# Designing a minibinder for a MobA-like NTP transferase domain

The site on this MobA-like NTP transferase domain-containing protein, from an unclassified Methylophilus, poses a problem of mixed chemistry. Leucine and alanine side chains lie among a glutamate, polar amides and accessible backbone groups, so a binder has to cover nonpolar surface while accommodating the polar atoms beside it.

Target sequence: MVGILLAAGFSRRFGEHDKLLHKLNNGLTVAEASAQALLQALPHSVAVVREENLALQSMLAALGYHVAPSKHQNAEMADNLKLGILSADSKFTQASGFVIALADMPFIQPHTITKIANLLATAAIVQPVFNGKAGHPVGFSPRFKNELLAIQGDQGAREILRAHQNEIVLLACDDEGILRDIDTLADLPGQA

Starting 92-residue minibinder: SKERYAKALVPIFENQLKNIKNEKDIQVVEASLIYASSRLIDVIGSPSAKKLIEVFKKLFEVFKKRAEKNPRLKKTFDKVVKKLEEEIKKNQ

Predicted complex (target, then binder):
Amino acid sequence: MVGILLAAGFSRRFGEHDKLLHKLNNGLTVAEASAQALLQALPHSVAVVREENLALQSMLAALGYHVAPSKHQNAEMADNLKLGILSADSKFTQASGFVIALADMPFIQPHTITKIANLLATAAIVQPVFNGKAGHPVGFSPRFKNELLAIQGDQGAREILRAHQNEIVLLACDDEGILRDIDTLADLPGQA
Amino acid sequence: SKERYAKALVPIFENQLKNIKNEKDIQVVEASLIYASSRLIDVIGSPSAKKLIEVFKKLFEVFKKRAEKNPRLKKTFDKVVKKLEEEIKKNQ
């Protein structure tokens, strides 16, 4: 089972790098919190990071990630996901599945991720649900590798989810962090 | 608080300990050493840092062994040791 942390996003609302480096109430940055949660649940993990973001690359490597630098300034979500899948396949050959997480979601609990990974032993796709709303991360069994590599555009894996709705196992959880991303400064705890 | 931060850092140091023994990229080992020592210094005065210090001692031995084999890492290791000794004295 391989974790894929998508951390190459370009936040136009925060400016480059500020969102993921902003400190939460416990002193961890947004990126540290999201990265640690995934890595704690899935020790074999890859992070996709913009190649020019040397600070984030260094920090993720220090935490234990295999870092895959994204070389394209205008890379879409599909391009970064493809890089993550290819890097995971190269580094951790014959991956038993993929858990795809977003670096701007620092409140997801590691045990939620562990439950997603465990269900992938028998499920094709696993998606967590809190209060009737589906969230992140999403887990894919290894049979979706080629389909994940074929995604185009900026929607990421949503096309696969729409095409395979009858194969999605929904994990009911008490973790509202699966719905909470950091998109603006108003989303940060303790902002004045 | 430093208490919450020290607690949040424990699993990070535990994961570093698992990963660094076999890490072949010296730049990654160096980054891990700098990260762990800097974070320890950030919380070293807290009574709640006891668990973090226990994990760091294990990490420190791994970094020490790796530094004995690599001159670049040895330079960084010696700087980190000096900085840690200074910060420990300030908080004792």

All structures and binding outcomes here are computer predictions, based on how a model rates the interface, and none is measured. Each candidate makes one substitution in the running best, initially the starting design, whose first two helices face the target.

## 1. Binder Tyr35 to Arg

Changing Tyr35 to Arg, in helix 2, gives a large predicted loss. The tyrosine hydrogen bonds to target Glu32 and lies against that residue, Ala62 and Leu63. Arginine could in principle pair with the glutamate, yet the model cannot place this candidate reliably. A flexible, charged chain is probably a poor replacement for the ring.

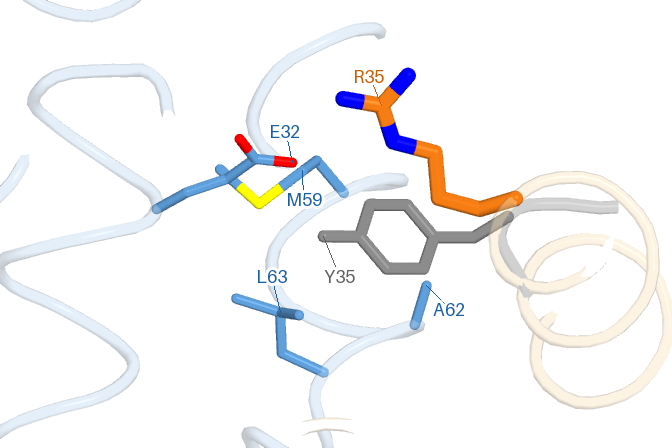
Tyr35 to Arg, overlaid on the earlier pose near target Glu32, Met59, Ala62 and Leu63, with the old side chain gray, the new one orange and target residues blue. Only one of the repeated predictions is pictured each time, with dashes for its possible hydrogen bonds; the text follows the consensus of the predictions, so the two can differ.

## 2. Binder Gln16 to Arg

Gln16 to Arg, in helix 1, is expected to enhance affinity greatly. Arginine keeps the glutamine's hydrogen bond to the backbone of target Ala62 and adds contact with Leu63 and Gly64. Its length likely lets it lie along this helix end while still donating the bond. This candidate becomes the running best.

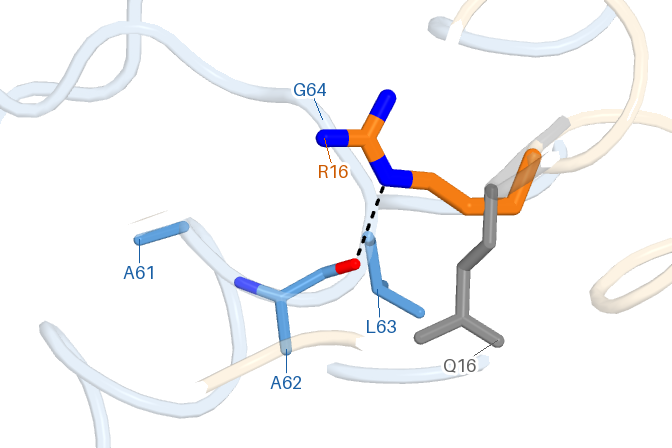
Gln16 to Arg beside target Ala61, Ala62, Leu63 and Gly64.

## 3. Binder Val28 to Gln

With Val28 to Gln, in helix 2, the predicted effect is positive. Both side chains touch target Ala61, but glutamine also hydrogen bonds to the backbone of Tyr65. The amide seems to add a polar anchor without sacrificing the existing contact. The running best now carries Arg16 and Gln28.

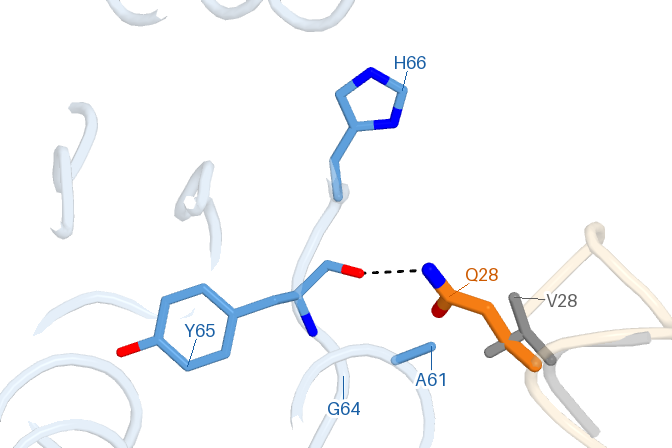
Val28 to Gln beside target Ala61, Gly64, Tyr65 and His66.

## 4. Binder Ala8 to Arg

Ala8 to Arg scores far below the running best. The alanine, in helix 1, nestles against target Asn26 and Leu28, whereas arginine leaves the binding arrangement uncertain. There may be too little room for a long, charged side chain.

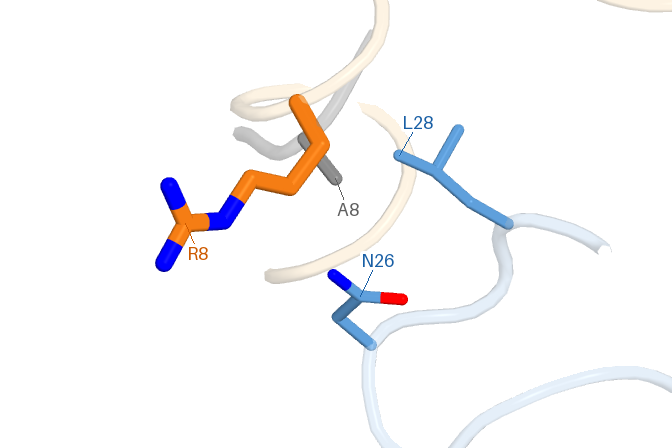
Ala8 to Arg beside target Asn26 and Leu28.

## 5. Binder Arg16 to Ser

Arg16 to Ser is expected to reduce affinity sharply. Serine makes no lasting contact with the target, presumably being too short to reach Ala62, Leu63 and Gly64. Binder Ser32 also loses its hydrogen bond to the target Ala62 backbone.

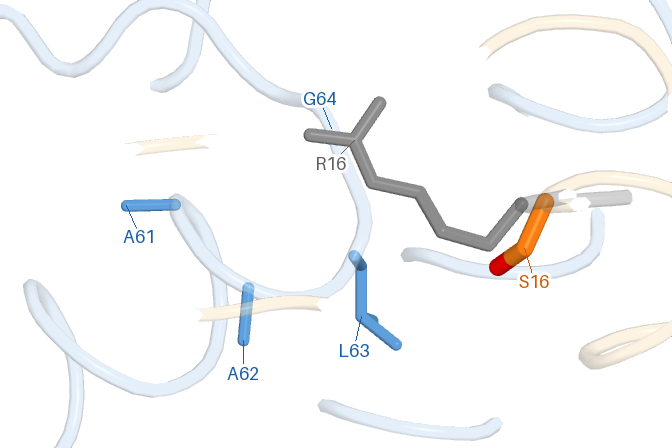
Arg16 to Ser beside target Ala61, Ala62, Leu63 and Gly64.

## 6. Binder Tyr35 to Lys

Tyr35 to Lys brings a large predicted loss. In the running best, the tyrosine bonds to target Glu32 and covers Met59, Ala62 and Leu63. Lysine, like arginine, yields no dependable model of the complex, suggesting that positive charge cannot compensate for the missing ring.

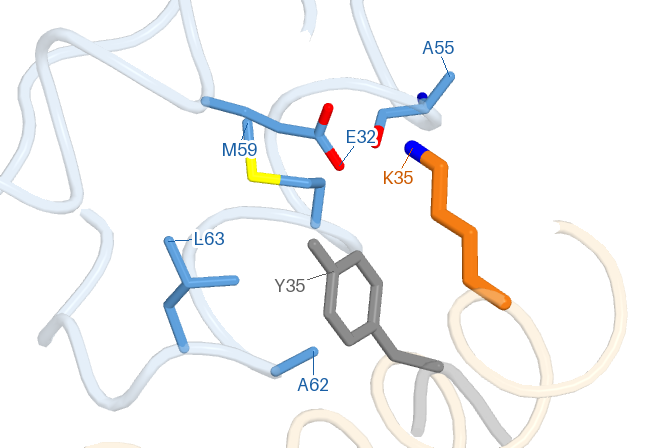
Tyr35 to Lys, overlaid on the earlier pose near target Glu32, Ala55, Met59, Ala62 and Leu63.

## 7. Binder Ser32 to Ile

The predicted effect of Ser32 to Ile, in helix 2, is negative. Isoleucine touches target Ala62 but lacks serine's hydrogen bond to its backbone. Elsewhere, binder Ala31 gains contact with target Ala61, while binder Tyr5 stops resting against target Asn26. The small hydroxyl appears more useful here than nonpolar bulk.

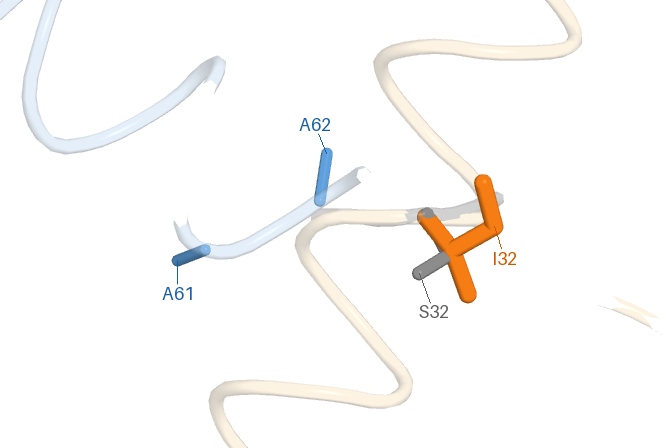
Ser32 to Ile beside target Ala61 and Ala62.

## 8. Binder Tyr35 to Leu

Tyr35 to Leu scores well below the running best. Leucine retains contact with target Ala62 but gives up Met59, Leu63 and the hydrogen bond to Glu32. Binder Arg39 forms a salt bridge with that glutamate, apparently too little to offset the lost coverage.

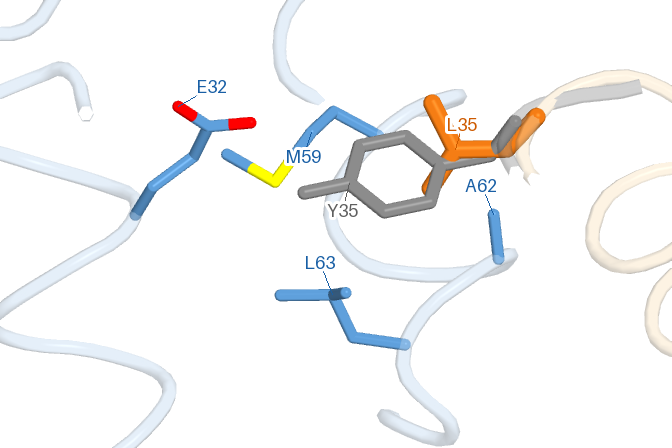
Tyr35 to Leu beside target Glu32, Met59, Ala62 and Leu63.

## 9. Binder Tyr35 to Phe

Tyr35 to Phe is expected to reduce affinity, though less than the earlier substitutions here. The ring still meets target Ala62 and Leu63, but removing the hydroxyl costs the Glu32 hydrogen bond and the Met59 contact. Ring and hydroxyl both seem to contribute.

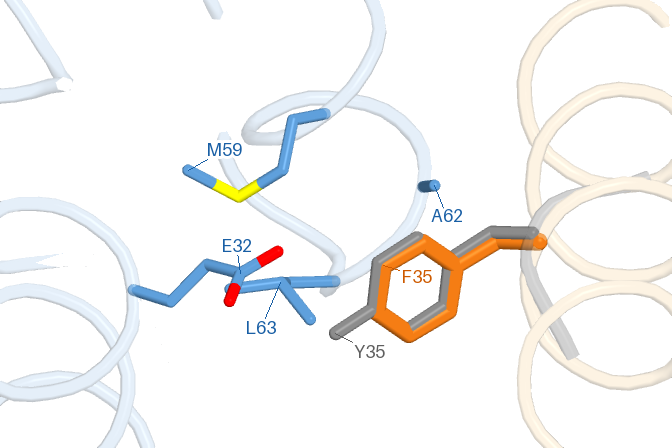
Tyr35 to Phe beside target Glu32, Met59, Ala62 and Leu63.

## 10. Binder Arg16 to Met

For Arg16 to Met, the result is a predicted loss. Methionine only grazes target Ala62, lacking arginine's backbone hydrogen bond and its contacts with Leu63 and Gly64. New hydrogen bonds join binder Arg4 to the backbone of target Asn25, and binder Gln28 to those of target Ala61 and Gly64, which may cushion the loss.

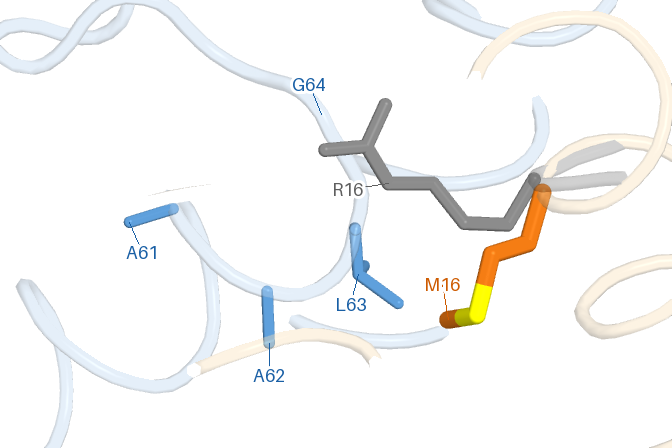
Arg16 to Met beside target Ala61, Ala62, Leu63 and Gly64.

## 11. Binder Tyr35 to Met

Tyr35 to Met has a strongly negative predicted effect. Methionine reaches target Ala62 and Leu63 but neither Met59 nor Glu32. Binder Arg39 again pairs with that glutamate, and binder Tyr5 loses its backbone-to-backbone hydrogen bond with target Asn26. Phenylalanine touches the same residues and fares better, so a rigid, flat ring probably matters.

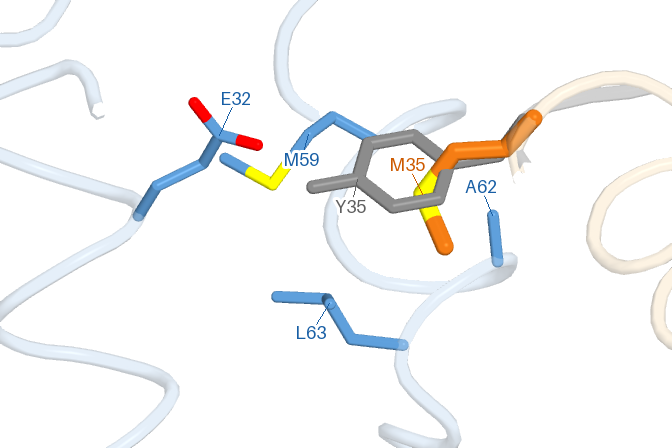
Tyr35 to Met beside target Glu32, Met59, Ala62 and Leu63.

## 12. Binder Arg16 to Gln

Reverting Arg16 to Gln scores far below the running best. The hydrogen bond to the target Ala62 backbone survives, but contact with Leu63 and Gly64 does not. Binder Gln28 gains bonds to the target Ala61 and Gly64 backbones, while binder Tyr5 no longer rests against target Asn26. Arginine's advantage thus seems to extend beyond its hydrogen bond. The contacts do not explain why glutamine fares worse than methionine.

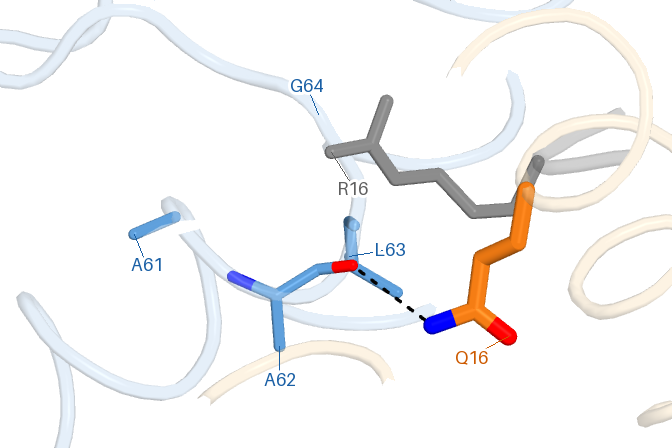
Arg16 to Gln beside target Ala61, Ala62, Leu63 and Gly64.

## 13. Binder Ala8 to Met

Ala8 to Met is expected to reduce affinity substantially. Methionine keeps alanine's contacts with target Asn26 and Leu28, but binder Arg4 loses touch with the former and binder Ile12 with the latter. The extra bulk may prop helix 1 away from the target, which also fits the result with arginine.

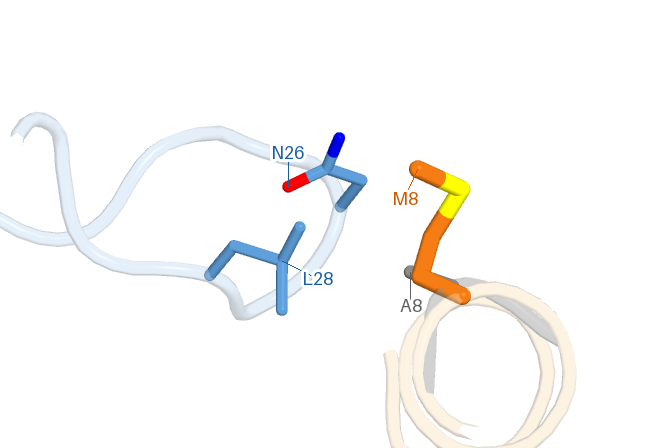
Ala8 to Met beside target Asn26 and Leu28.

## 14. Binder Ile12 to Gln

A large predicted loss follows Ile12 to Gln. The isoleucine, in helix 1, sits against target Leu28 and Gln36, and with glutamine the model finds no convincing docking. A polar amide is likely ill suited to covering the leucine.

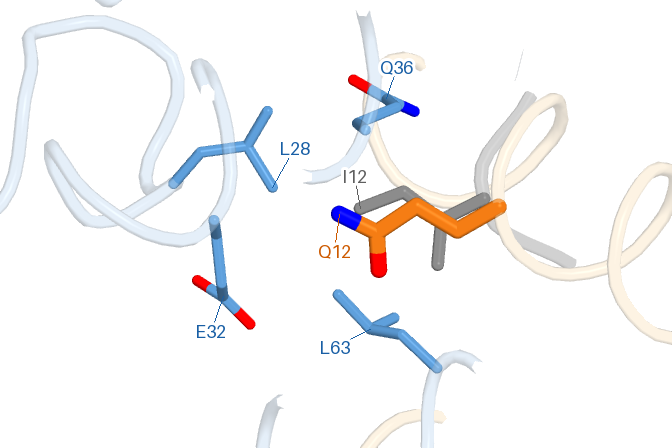
Ile12 to Gln beside target Leu28, Glu32, Gln36 and Leu63.

## 15. Binder Tyr5 to Gln

The predicted effect of Tyr5 to Gln is strongly negative. This helix 1 tyrosine spans target Asn26, Gly27 and Leu28 and shares a backbone hydrogen bond with Asn26, whereas glutamine touches only Gly27. Binder Arg16 also loses target Gly64, although binder Arg39 gains a salt bridge to target Glu32 and a hydrogen bond to the Gly27 backbone. The broad ring probably helps seat the helix on this loop.

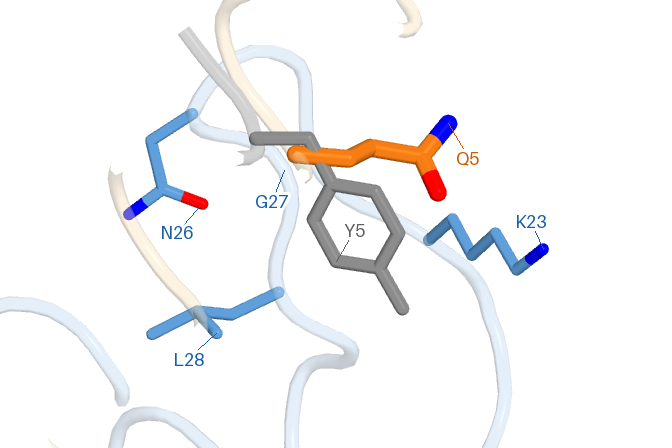
Tyr5 to Gln beside target Lys23, Asn26, Gly27 and Leu28.

## 16. Binder Leu9 to Gly

Leu9 to Gly scores far below the running best. The leucine only brushes target Leu28, yet without it the binder's placement becomes unreliable. So slight a contact hardly explains the result. Glycine may instead destabilize helix 1 or weaken the binder's internal packing.

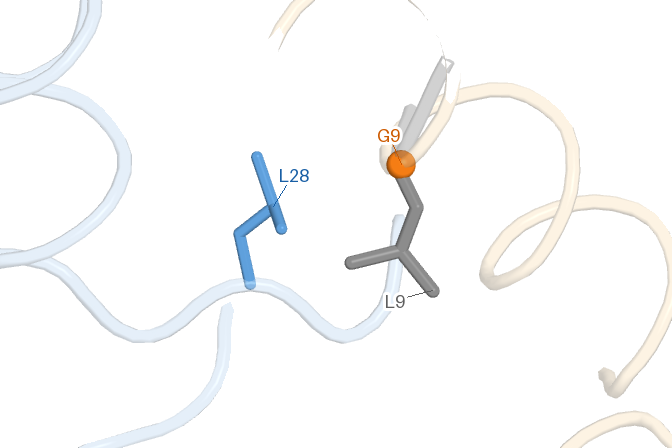
Leu9 to Gly, overlaid on the earlier pose near target Leu28.

## The final design

The best design overall is candidate 3, carrying Gln16 to Arg and Val28 to Gln. Its interface is confidently modelled, and its predicted affinity is far above that of the starting design.

Final sequence: SKERYAKALVPIFENRLKNIKNEKDIQQVEASLIYASSRLIDVIGSPSAKKLIEVFKKLFEVFKKRAEKNPRLKKTFDKVVKKLEEEIKKNQ

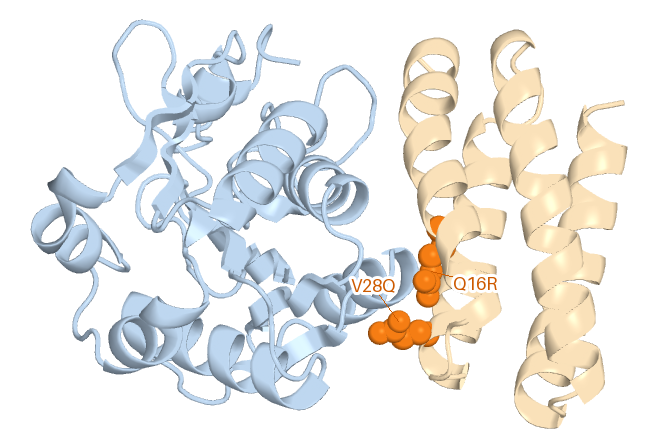
The final complex, with the target pale blue, the binder pale orange and side chains that differ from the start shown as orange spheres.

## What the predictions favor

Around the target loop from Asn26 to Leu28, the predictions favor a binder helix with a broad aromatic ring at position 5, a small alanine at 8 and a nonpolar isoleucine at 12, with leucine retained at 9. They disfavor bulk at 8, glutamine at 5 or 12, and glycine at 9.

Along target Ala61 to Tyr65, they favor side chains that hydrogen bond to the backbone: a long arginine at binder position 16, glutamine at 28 and serine at 32. Shorter, uncharged residues at 16 and isoleucine at 32 lower predicted affinity.

At binder position 35, they favor tyrosine, which covers target Met59, Ala62 and Leu63 while bonding to Glu32. Phenylalanine is the least costly replacement tested, and aliphatic or positively charged side chains are the ones to avoid, even with a glutamate close by.